# Nanobody design against a Fusobacterium RCK N-terminal domain-containing protein

Target, an RCK N-terminal domain-containing protein from Fusobacterium (possibly a single domain): MQEKIKVLTIGDYKDSTLENYFKDNENIEFLELALNENTEKLNNKLSNRNVVFLRSNENNLEKLLEIGKALKEKEIITVTILEEKLVIENKEILEKSFNTIFPVTKKDNVENLLLELLKTIDNIVFGVCYINLD

Starting nanobody binder, numbered sequentially along the chain: QVQLVESGGGLVQAGGSLRLSCVVSGSISGNYRMGWYRQAPGKQRELVAAIFRRGTTFYVDSVKGRFTISKDNAKKTVYLQMNSLKPEDTADYFCNLYYYSGGLTSVWGQGTQVTVSS

Predicted structure:
């Protein structure tokens, strides 16, 4: 599998900035899961070689945790971005679903943070690997 | 405003049982998460158990199999059934609610003391 990074959107999510920015990128794949679906819909698209960034609207936290836990139990690395207050007070619940959580203090900055994280990972992981392989 | 009132704490011998109650006053629209936390003297408050609107539950490992969180939507009440109590379960127990109302809102109860004697 060439795409090591997946961005999984759970439920309705109308910001398309990330998809547009990475539309020609071969290292990052965007996946969707409806609120009434489960991870079985993704069995052919995910493996334990993937890092999956999960995102959803804040009203879907229960589903987000459910999906994150299911993926983590399959040994898939799970990452999300959540409001700092939620992270601090719910660490043990969140750790069952996510390997890494990036806390934010303003909800309207989530997409920008995710964009910058993905750009950084893409540049460091794939750019540096080309240099080192030569 | 949403308020939480805990009850059901007290003194119990090791191996015994207690049932904590948390009554929610006010109305909550949308999704929510209720939880029980505990804080022993000199320690940080820690999560014990949680229950979501759809009934999904979570337990920390130290209480799994001994404690059961449940809810009664008609009574607006969340329960923590604590069985096989140990002296290390001694703490103040707090009810907590997270819900969205123009943003994330977190509400805490006043707490109820549980003391488990050896």
């Amino acid at each position: 599998m060439q795409e090591k990074i997946k961005v999984l959107t759970i439920g309705d999510y109308k910001d398309s900035t990330l998809e547009n920015y990475f539309k020609d990128n071969e290292n990052i794949e965007f996946l969707e899961l409806a609120l009434n679906e489960n991870t079985e819909k993704l069995n052919n698209k995910l493996s334990n070689r993937n890092v999956v960034f999960l995102r959803s609207n804040e009203n879907n936290l229960e589903k987000l945790l459910e999906i994150g836990k299911a993926l983590k139990e399959k040994e898939i690395i799970t990452v999300t971005i959540l409001e700092e207050k939620l992270v601090i007070e719910n660490k043990e619940i969140l750790e069952k679903s996510f390997n890494t959580i990036f806390p934010v203090t303003k909800k309207d900055n989530v997409e920008n943070l995710l964009l910058e994280l993905l750009k950084t990972i893409d540049n460091i992981v794939f750019g540096v690997c080309y240099i080192n392989l030569d | 405003q949403v308020q939480l009132v805990e009850s059901g704490g007290g003194l119990v011998q090791a191996g015994g049982s207690l049932r904590l109650s948390c009554v929610v006053s006010g109305s909550i629209s949308g999704n929510y998460r209720m939880g029980w936390y505990r804080q022993a003297p000199g320690k940080q408050r820690e999560l014990v158990a949680a229950i979501f609107r759809r009934g999904t539950t979570f337990y920390v490992d130290s209480v799994k199999g001994r404690f059961t969180i449940s809810k009664d939507n008609a009574k607006k009440t969340v329960y923590l059934q604590m069985n096989s109590l140990k002296p290390e379960d001694t703490a103040d127990y707090f009810c907590n609610l997270y819900y969205y109302s123009g943003g994330l809102t977190s509400v805490w109860g006043q707490g109820t003391q549980v003391t488990v004697s050896s």

All structures and effects on binding described here were computed, not measured.

## 1. F52→N and Y100→K

The first design replaced two aromatic binder residues, with F52→N in CDR2 and Y100→K in CDR3. Neither had reliable contacts, because the starting nanobody could not be placed on the target with confidence.

The pair was predicted to diminish binding, and the starting sequence was kept. The variant's placement was also uncertain, so contacts offered no explanation.

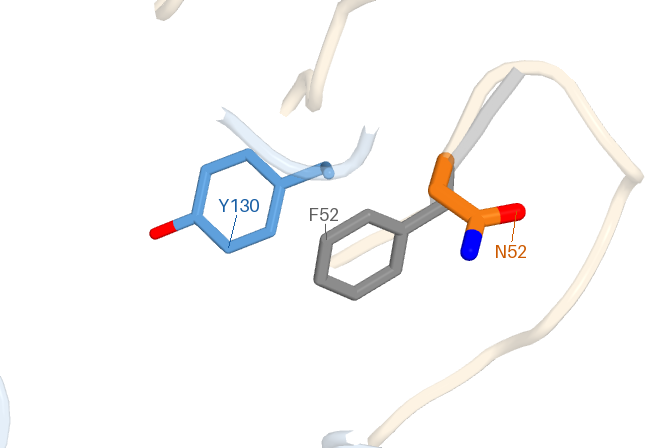
F52→N near target Y130, with the old binder overlaid on the new pose, the old side chain in gray, the new one in orange and target residues in blue. In every panel, a dashed line is a polar contact in that particular model; a bond that most other predictions lack is treated as absent in the text.

## 2. R33→K and Y98→H

Again from the starting sequence, R33→K changed the charged group on a CDR1 side chain and Y98→H put a smaller ring in CDR3. Neither old residue had an established partner.

Predicted binding was greatly improved, and this became the best design so far. The nanobody now had a defined pose, in which its K33 lay against target N90 and hydrogen-bonded to it. Binder H98 rested on target E89 and hydrogen-bonded to E89 and N90. These polar contacts may have anchored the complex, though neither edit was tested alone.

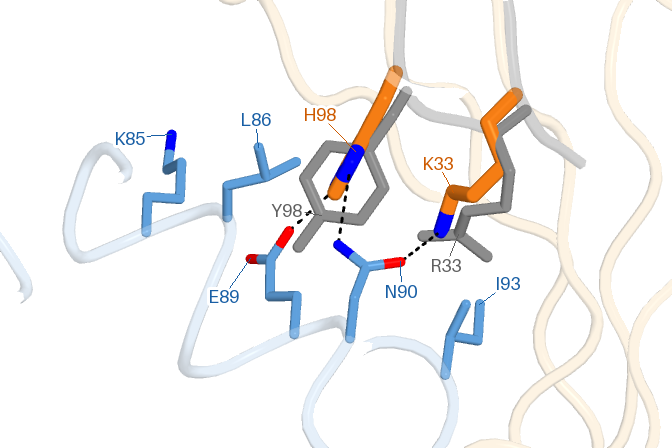
Y98→H and R33→K beside target K85, L86, E89, N90 and I93.

## 3. F52→Y and R54→E

Both edits fell in CDR2. Binder F52 had packed against target L61, E62 and L65, while R54 had met target E62 through a salt bridge, packing and a backbone hydrogen bond.

This design underperformed badly in silico and was dropped. It had no dependable pose. E54 would have faced a like charge on target E62, and the Y52 hydroxyl may have fitted poorly near the leucines.

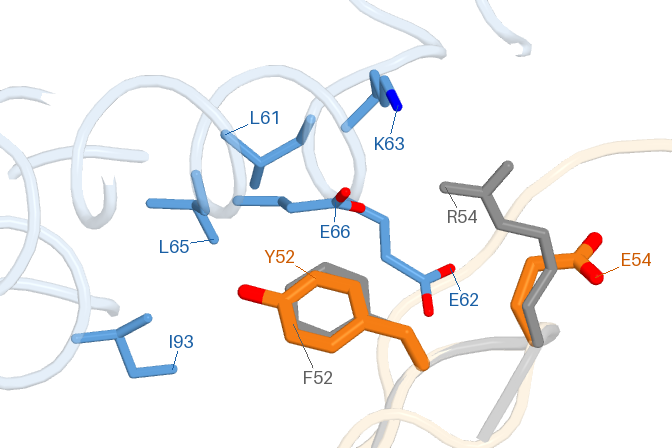
F52→Y and R54→E overlaid on the earlier pose, near target L61, E62, L65 and E66.

## 4. T56→K and L104→H

Binder T56, in CDR2, had touched target E62 and hydrogen-bonded to it. L104, in CDR3, had lain against target E83, K85 and L86.

The edits were predicted to impair binding severely and were not kept. No reliable complex emerged. Lysine may have disrupted the short-range contact with E62, or the rigid histidine ring may have fitted poorly beside K85.

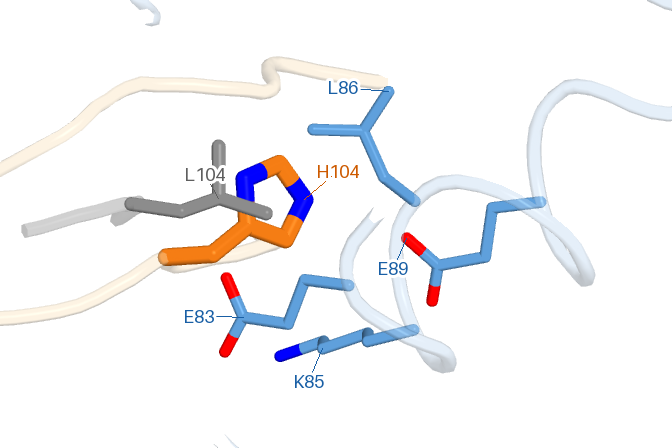
L104→H beside target E83, K85, L86 and E89.

## 5. H98→L and S106→P

These edits removed polar groups from CDR3. Binder H98 had hydrogen-bonded to target E89 and N90, and S106 had hydrogen-bonded to E89 while resting on K85.

The combination was predicted to be strongly deleterious and was discarded. The binder lost its defined placement. Neither new side chain could donate a hydrogen bond to E89, and proline may also have distorted the loop.

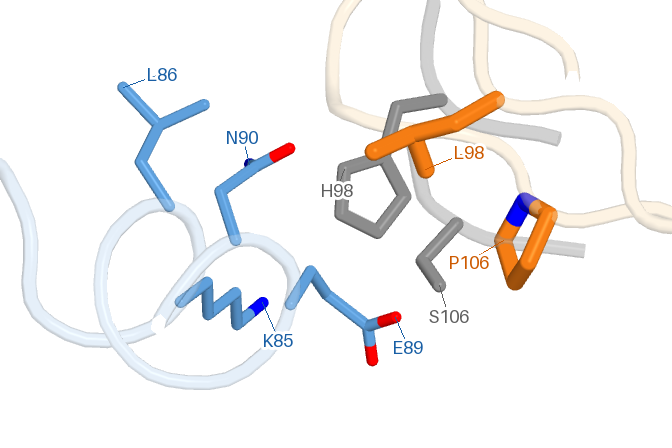
H98→L and S106→P near target K85, L86, E89 and N90.

## 6. N31→R and F52→I

In CDR1, binder N31 had hydrogen-bonded to the backbone of target N59. F52 had covered target L61, E62 and L65.

Predicted binding was sharply reduced, and design 2 remained the best design so far. The pose became uncertain. Arginine may have been too long for the N59 loop, and branched isoleucine, although hydrophobic, may not have reproduced the flat face of phenylalanine.

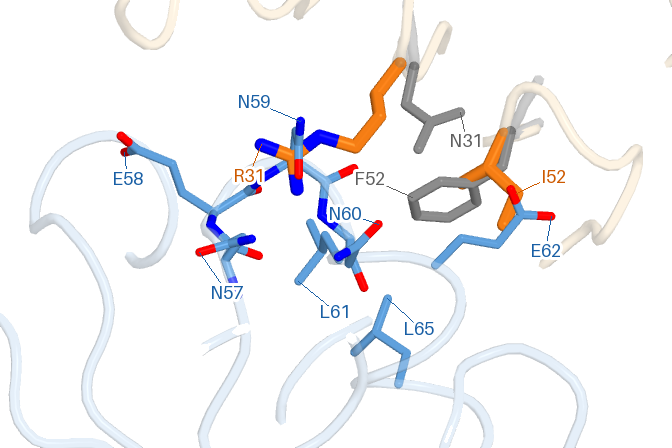
N31→R and F52→I overlaid on the earlier pose, near target E58, N59, L61, E62 and L65.

## 7. L104→S

This single edit made a CDR3 side chain small and polar. Binder L104 had contacted target E83, K85 and L86.

L104→S was predicted to boost binding and was carried forward in the new best design so far. Of those target residues, serine touched only K85, but the interface shifted elsewhere. Binder F52 reached target I93, Y100 reached L61, and G55 gained a backbone hydrogen bond to E62. Binder N31 and Y37 lost hydrogen bonds to the target backbone, and K33 no longer packed against target N90. Less bulk at this largely charged spot probably let the binder settle onto the hydrophobic residues nearby.

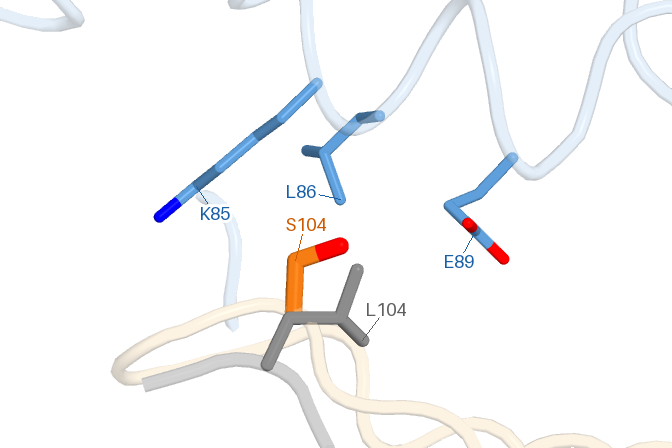
L104→S beside target K85, L86 and E89, with the old binder overlaid on the new pose.

## 8. Y100→T and G102→V

Both edits placed branched side chains in CDR3. Binder Y100 had rested on target L61, and G102 had made a backbone hydrogen bond to target E58.

The design underperformed in silico and was set aside. T100 still touched L61, but V102 had no consistent partner, and binder S101 let go of target E58 and N59. Hydrogen bonds gained from binder N31 to target N59 and from H98 to N90 did not compensate. Valine may have restricted a turn that relied on glycine, or threonine may have covered L61 less well.

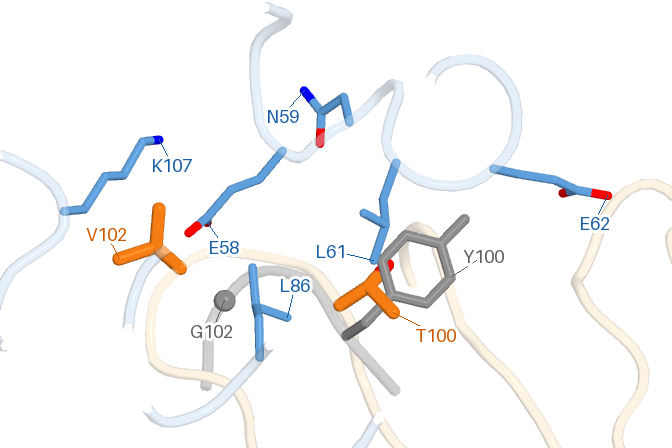
Y100→T and G102→V near target E58, N59, L61 and L86.

## 9. F52→Y and Y100→L

Binder F52 now lay against target E62, L65 and I93, and Y100 against L61. One edit added a hydroxyl, and the other exchanged a ring for an aliphatic chain.

Together they were predicted to diminish binding greatly, so design 7 stood. The complex could not be modelled with confidence. Burying a hydroxyl near L65 and I93 may have been costly, although Y100→L could also have contributed.

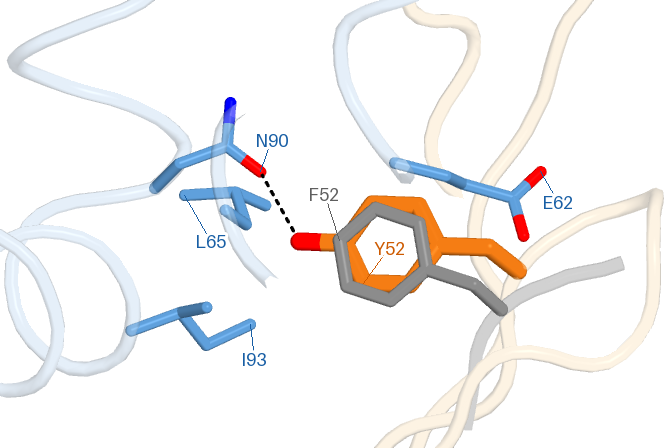
F52→Y among target E62, L65, N90 and I93.

## 10. F52→Y and H98→S

Here F52→Y was paired with a smaller residue in CDR3. Binder F52 had touched target E62, L65 and I93, and H98 had lain on E89.

Predicted binding was again much reduced, and neither edit was retained. No settled pose was found. Every design with Y52 had lost its pose, which cast suspicion on the hydroxyl, but each carried another edit. In this one, serine may have been too short to cover target E89.

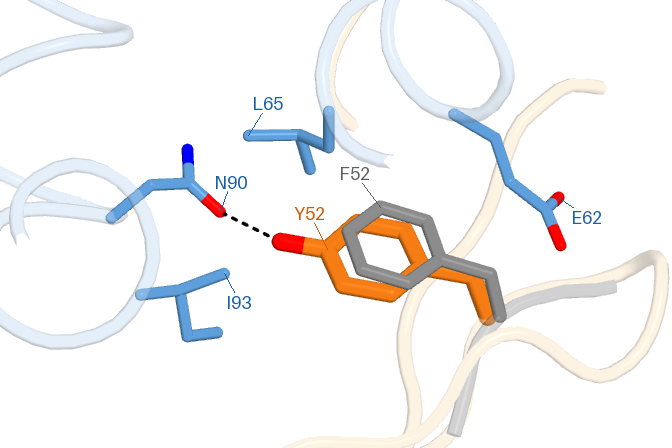
F52→Y, as modelled alongside H98→S, near target E62, L65, N90 and I93.

## 11. F52→R

This edit alone put a positive charge where the binder's ring had met target E62, L65 and I93.

F52→R was predicted to be highly deleterious and was rejected. The binder no longer had a credible placement. Although arginine could in principle have paired with target E62, the site apparently needed a nonpolar face against L65 and I93.

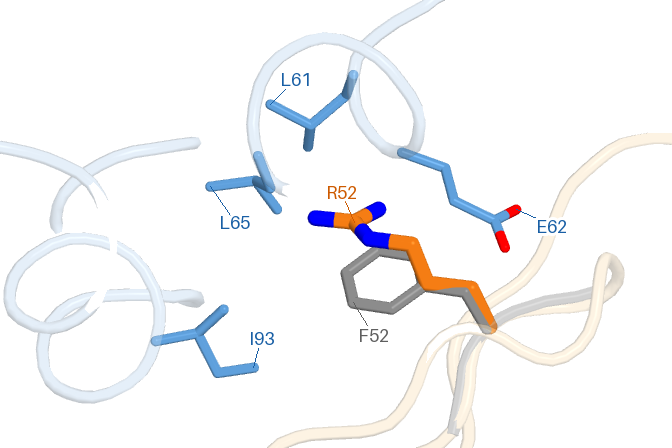
F52→R overlaid on the earlier pose, near target L61, E62, L65 and I93.

## 12. F58→M and G103→E

Binder F58, in CDR2, had spanned target L65, K69, I93 and K96. G103, in CDR3, had only grazed target K85.

The pair was predicted to impair binding markedly and was not adopted. M58 kept the other contacts but lost K96, and E103 found no stable partner despite the nearby lysine. Binder H98 and S104 gained hydrogen bonds to target E89, while S101 moved off E58. Flexible methionine may have filled the site less well than a ring, or glutamate may have disturbed CDR3.

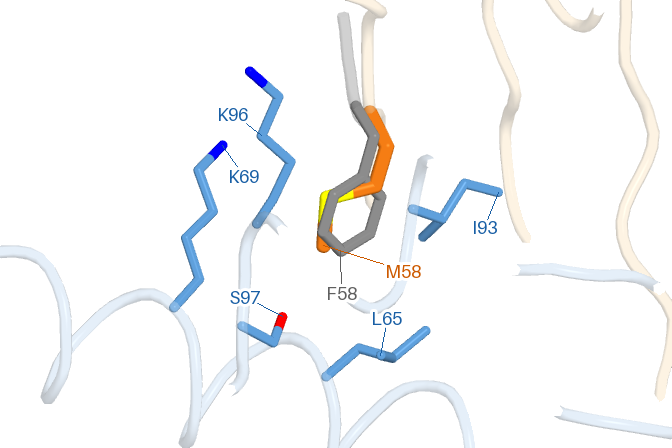
F58→M beside target L65, K69, I93, K96 and S97.

## 13. N31→Y and G55→S

Both edits added bulk. Binder N31 had made only slight contact with target N59, and G55 had hydrogen-bonded to target E62 through its backbone.

This design underperformed by a wide margin in silico and was abandoned. Y31 settled on target L61, while binder Y100 left L61 for E58, E83 and L86. S55 lost the backbone bond to E62, and S101 lost its hold on target E58 and N59. The new tyrosine may have displaced CDR3, and serine may have altered the CDR2 turn.

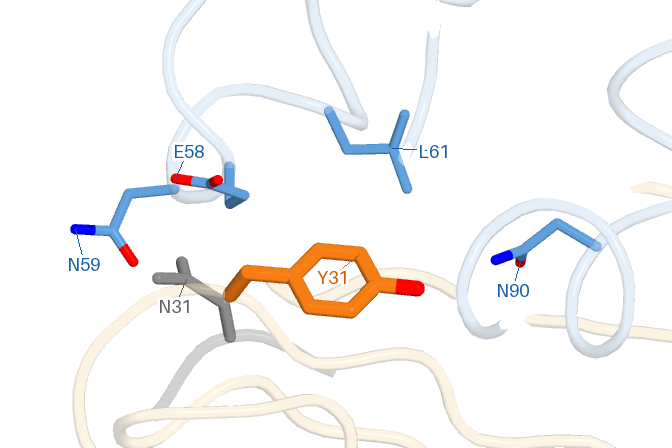
N31→Y near target E58, N59, L61 and N90.

## 14. T56→Y and H98→Y

Binder T56 had contacted only target E62, with side-chain and backbone hydrogen bonds. H98 had rested on target E89, and H98→Y restored the starting residue there.

The design outperformed design 7 in silico and became the best design so far, with both edits retained. Y56 kept the backbone bond and stretched along a target helix over E62, L65, E66 and K69. Y98 lay on E89 as histidine had. Binder F58 moved off target L65 and gained E92, and R54 lost its salt bridge to E62. The broader coverage by Y56 was a plausible cause, since a ring can pack on the carbon portions of charged side chains, but the edits were not separated.

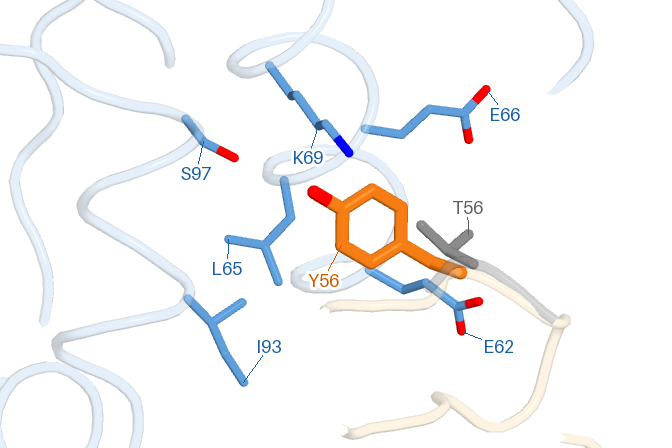
T56→Y beside target E62, L65, E66 and K69.

## 15. S101→G

This edit removed a CDR3 side chain. Binder S101 had touched target E58 and hydrogen-bonded to N59.

S101→G was predicted to be neutral, and serine was kept. Glycine merely brushed both target residues, which suggested that the serine's contacts added little, perhaps because water could replace them.

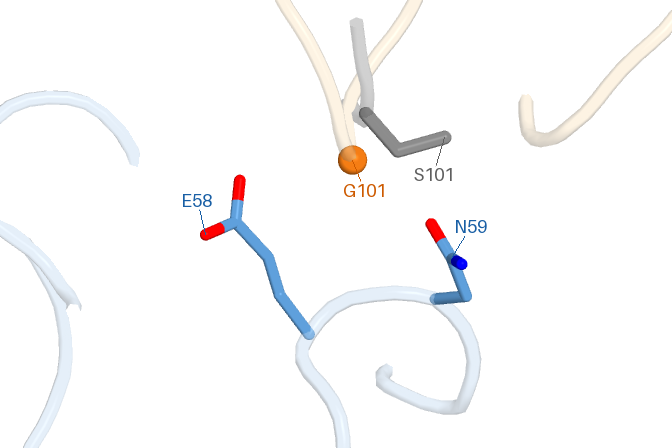
S101→G beside target E58 and N59.

## 16. F58→K

Binder F58 had been lying against target E92, I93 and K96. The edit exchanged its ring for a flexible, positively charged chain.

It was predicted to diminish binding drastically and was not carried forward. The pose was no longer trustworthy. Lysine probably covered I93 poorly, and any attraction to target E92 may have been offset by repulsion from K96.

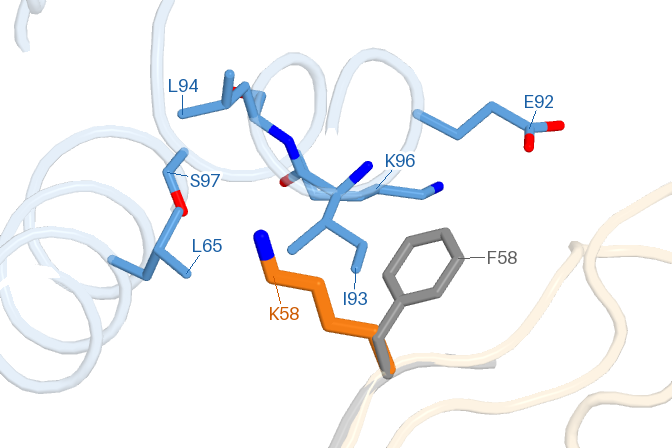
F58→K overlaid on the earlier pose, near target L65, E92, I93 and K96.

## 17. R54→G and F58→G

These edits stripped two CDR2 side chains. Binder R54 had packed against target E62 and hydrogen-bonded to it through the backbone, and F58 had covered E92, I93 and K96.

Predicted binding was heavily reduced, leaving design 14 in place. G54 kept the backbone bond, but G58 scarcely reached I93. Binder F52 also lost target I93, and Y56 lost K69. New packing by binder K33, V60 and Y98 did not make up for this. Uncovering I93 was a likely cost, though the loss of arginine may have mattered too.

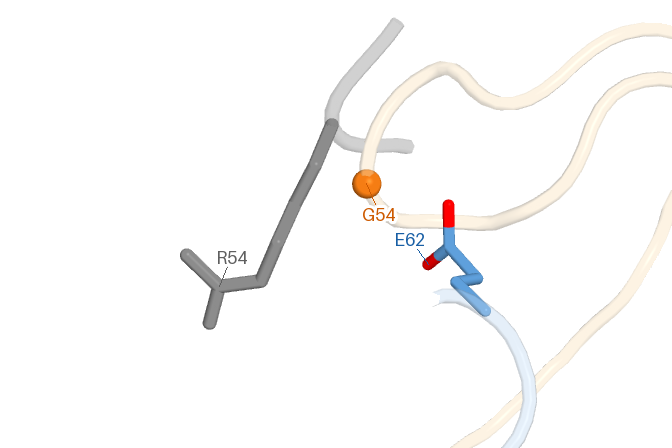
R54→G beside target E62.

## 18. N31→T and Y100→F

Binder N31 had lain against target N59 and hydrogen-bonded to it, and Y100 had rested on target L61.

The edits were predicted to impair binding and were not kept. T31 only skimmed target E58 and N59, and binder S101 lost its contacts with both. F100 touched target L61 and L86, K33 reached I93, and Y98 gained hydrogen bonds to E89 and N90. Weaker contact with the N59 loop may have outweighed these gains, but the contacts gave no clear explanation.

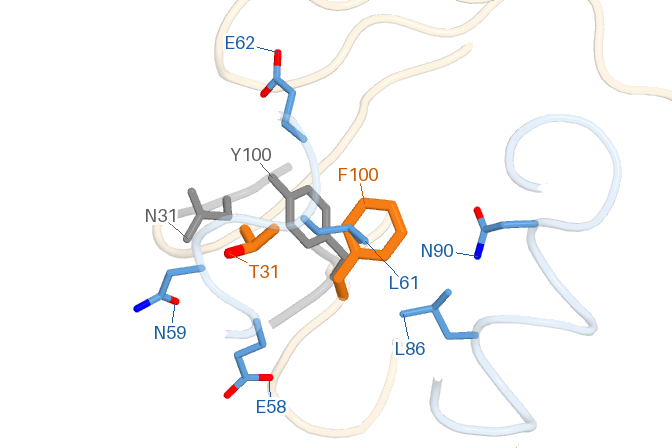
Y100→F and N31→T near target E58, N59, L61 and L86.

## Final design

Design 14 was the best overall, with predicted binding greatly improved over the start and a confidently modelled interface. It carried R33→K, T56→Y and L104→S, with position 98 back at tyrosine.

Final sequence: QVQLVESGGGLVQAGGSLRLSCVVSGSISGNYKMGWYRQAPGKQRELVAAIFRRGYTFYVDSVKGRFTISKDNAKKTVYLQMNSLKPEDTADYFCNLYYYSGGSTSVWGQGTQVTVSS

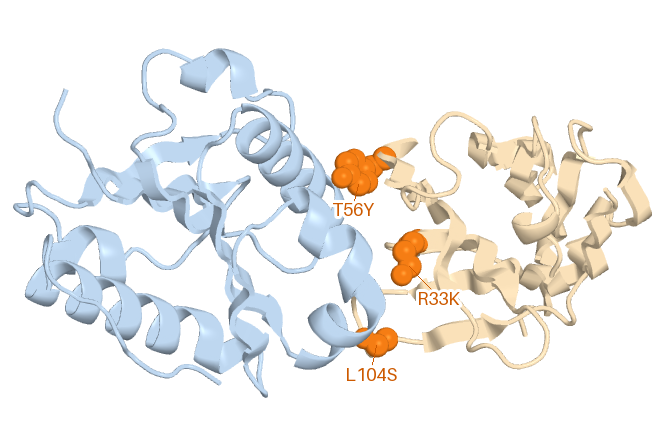
The whole final complex, with the target in pale blue, the binder in pale orange and side chains that differ from the start as orange spheres.

## What the predictions favored for this target

The predictions favored aromatic CDR2 side chains on the helical surface around target L65 and I93. Binder F52 and F58 appeared central, with Y56 extending the contact toward target E66 and K69, and framework L47 also touching I93. A positive charge at binder position 52 or 58 was strongly disfavored even as a lone edit. Other replacements there also fared poorly, though always alongside another edit.

Around this core, the favored design met target E62 with backbone hydrogen bonds from binder R54, G55 and Y56. It paired binder K33 with target N90, N31 with N59, and D61 with K96. In CDR3, it used a histidine or tyrosine ring at position 98 against target E89, tyrosine at 100 against L61, and a small serine at 104 beside K85. Binder position 101 accepted serine or glycine.

On the less certain evidence of paired edits, the predictions argued against an acidic residue facing target E62, bulk at binder position 31, proline at 106, and side chains on the loop glycines at 55, 102 and 103.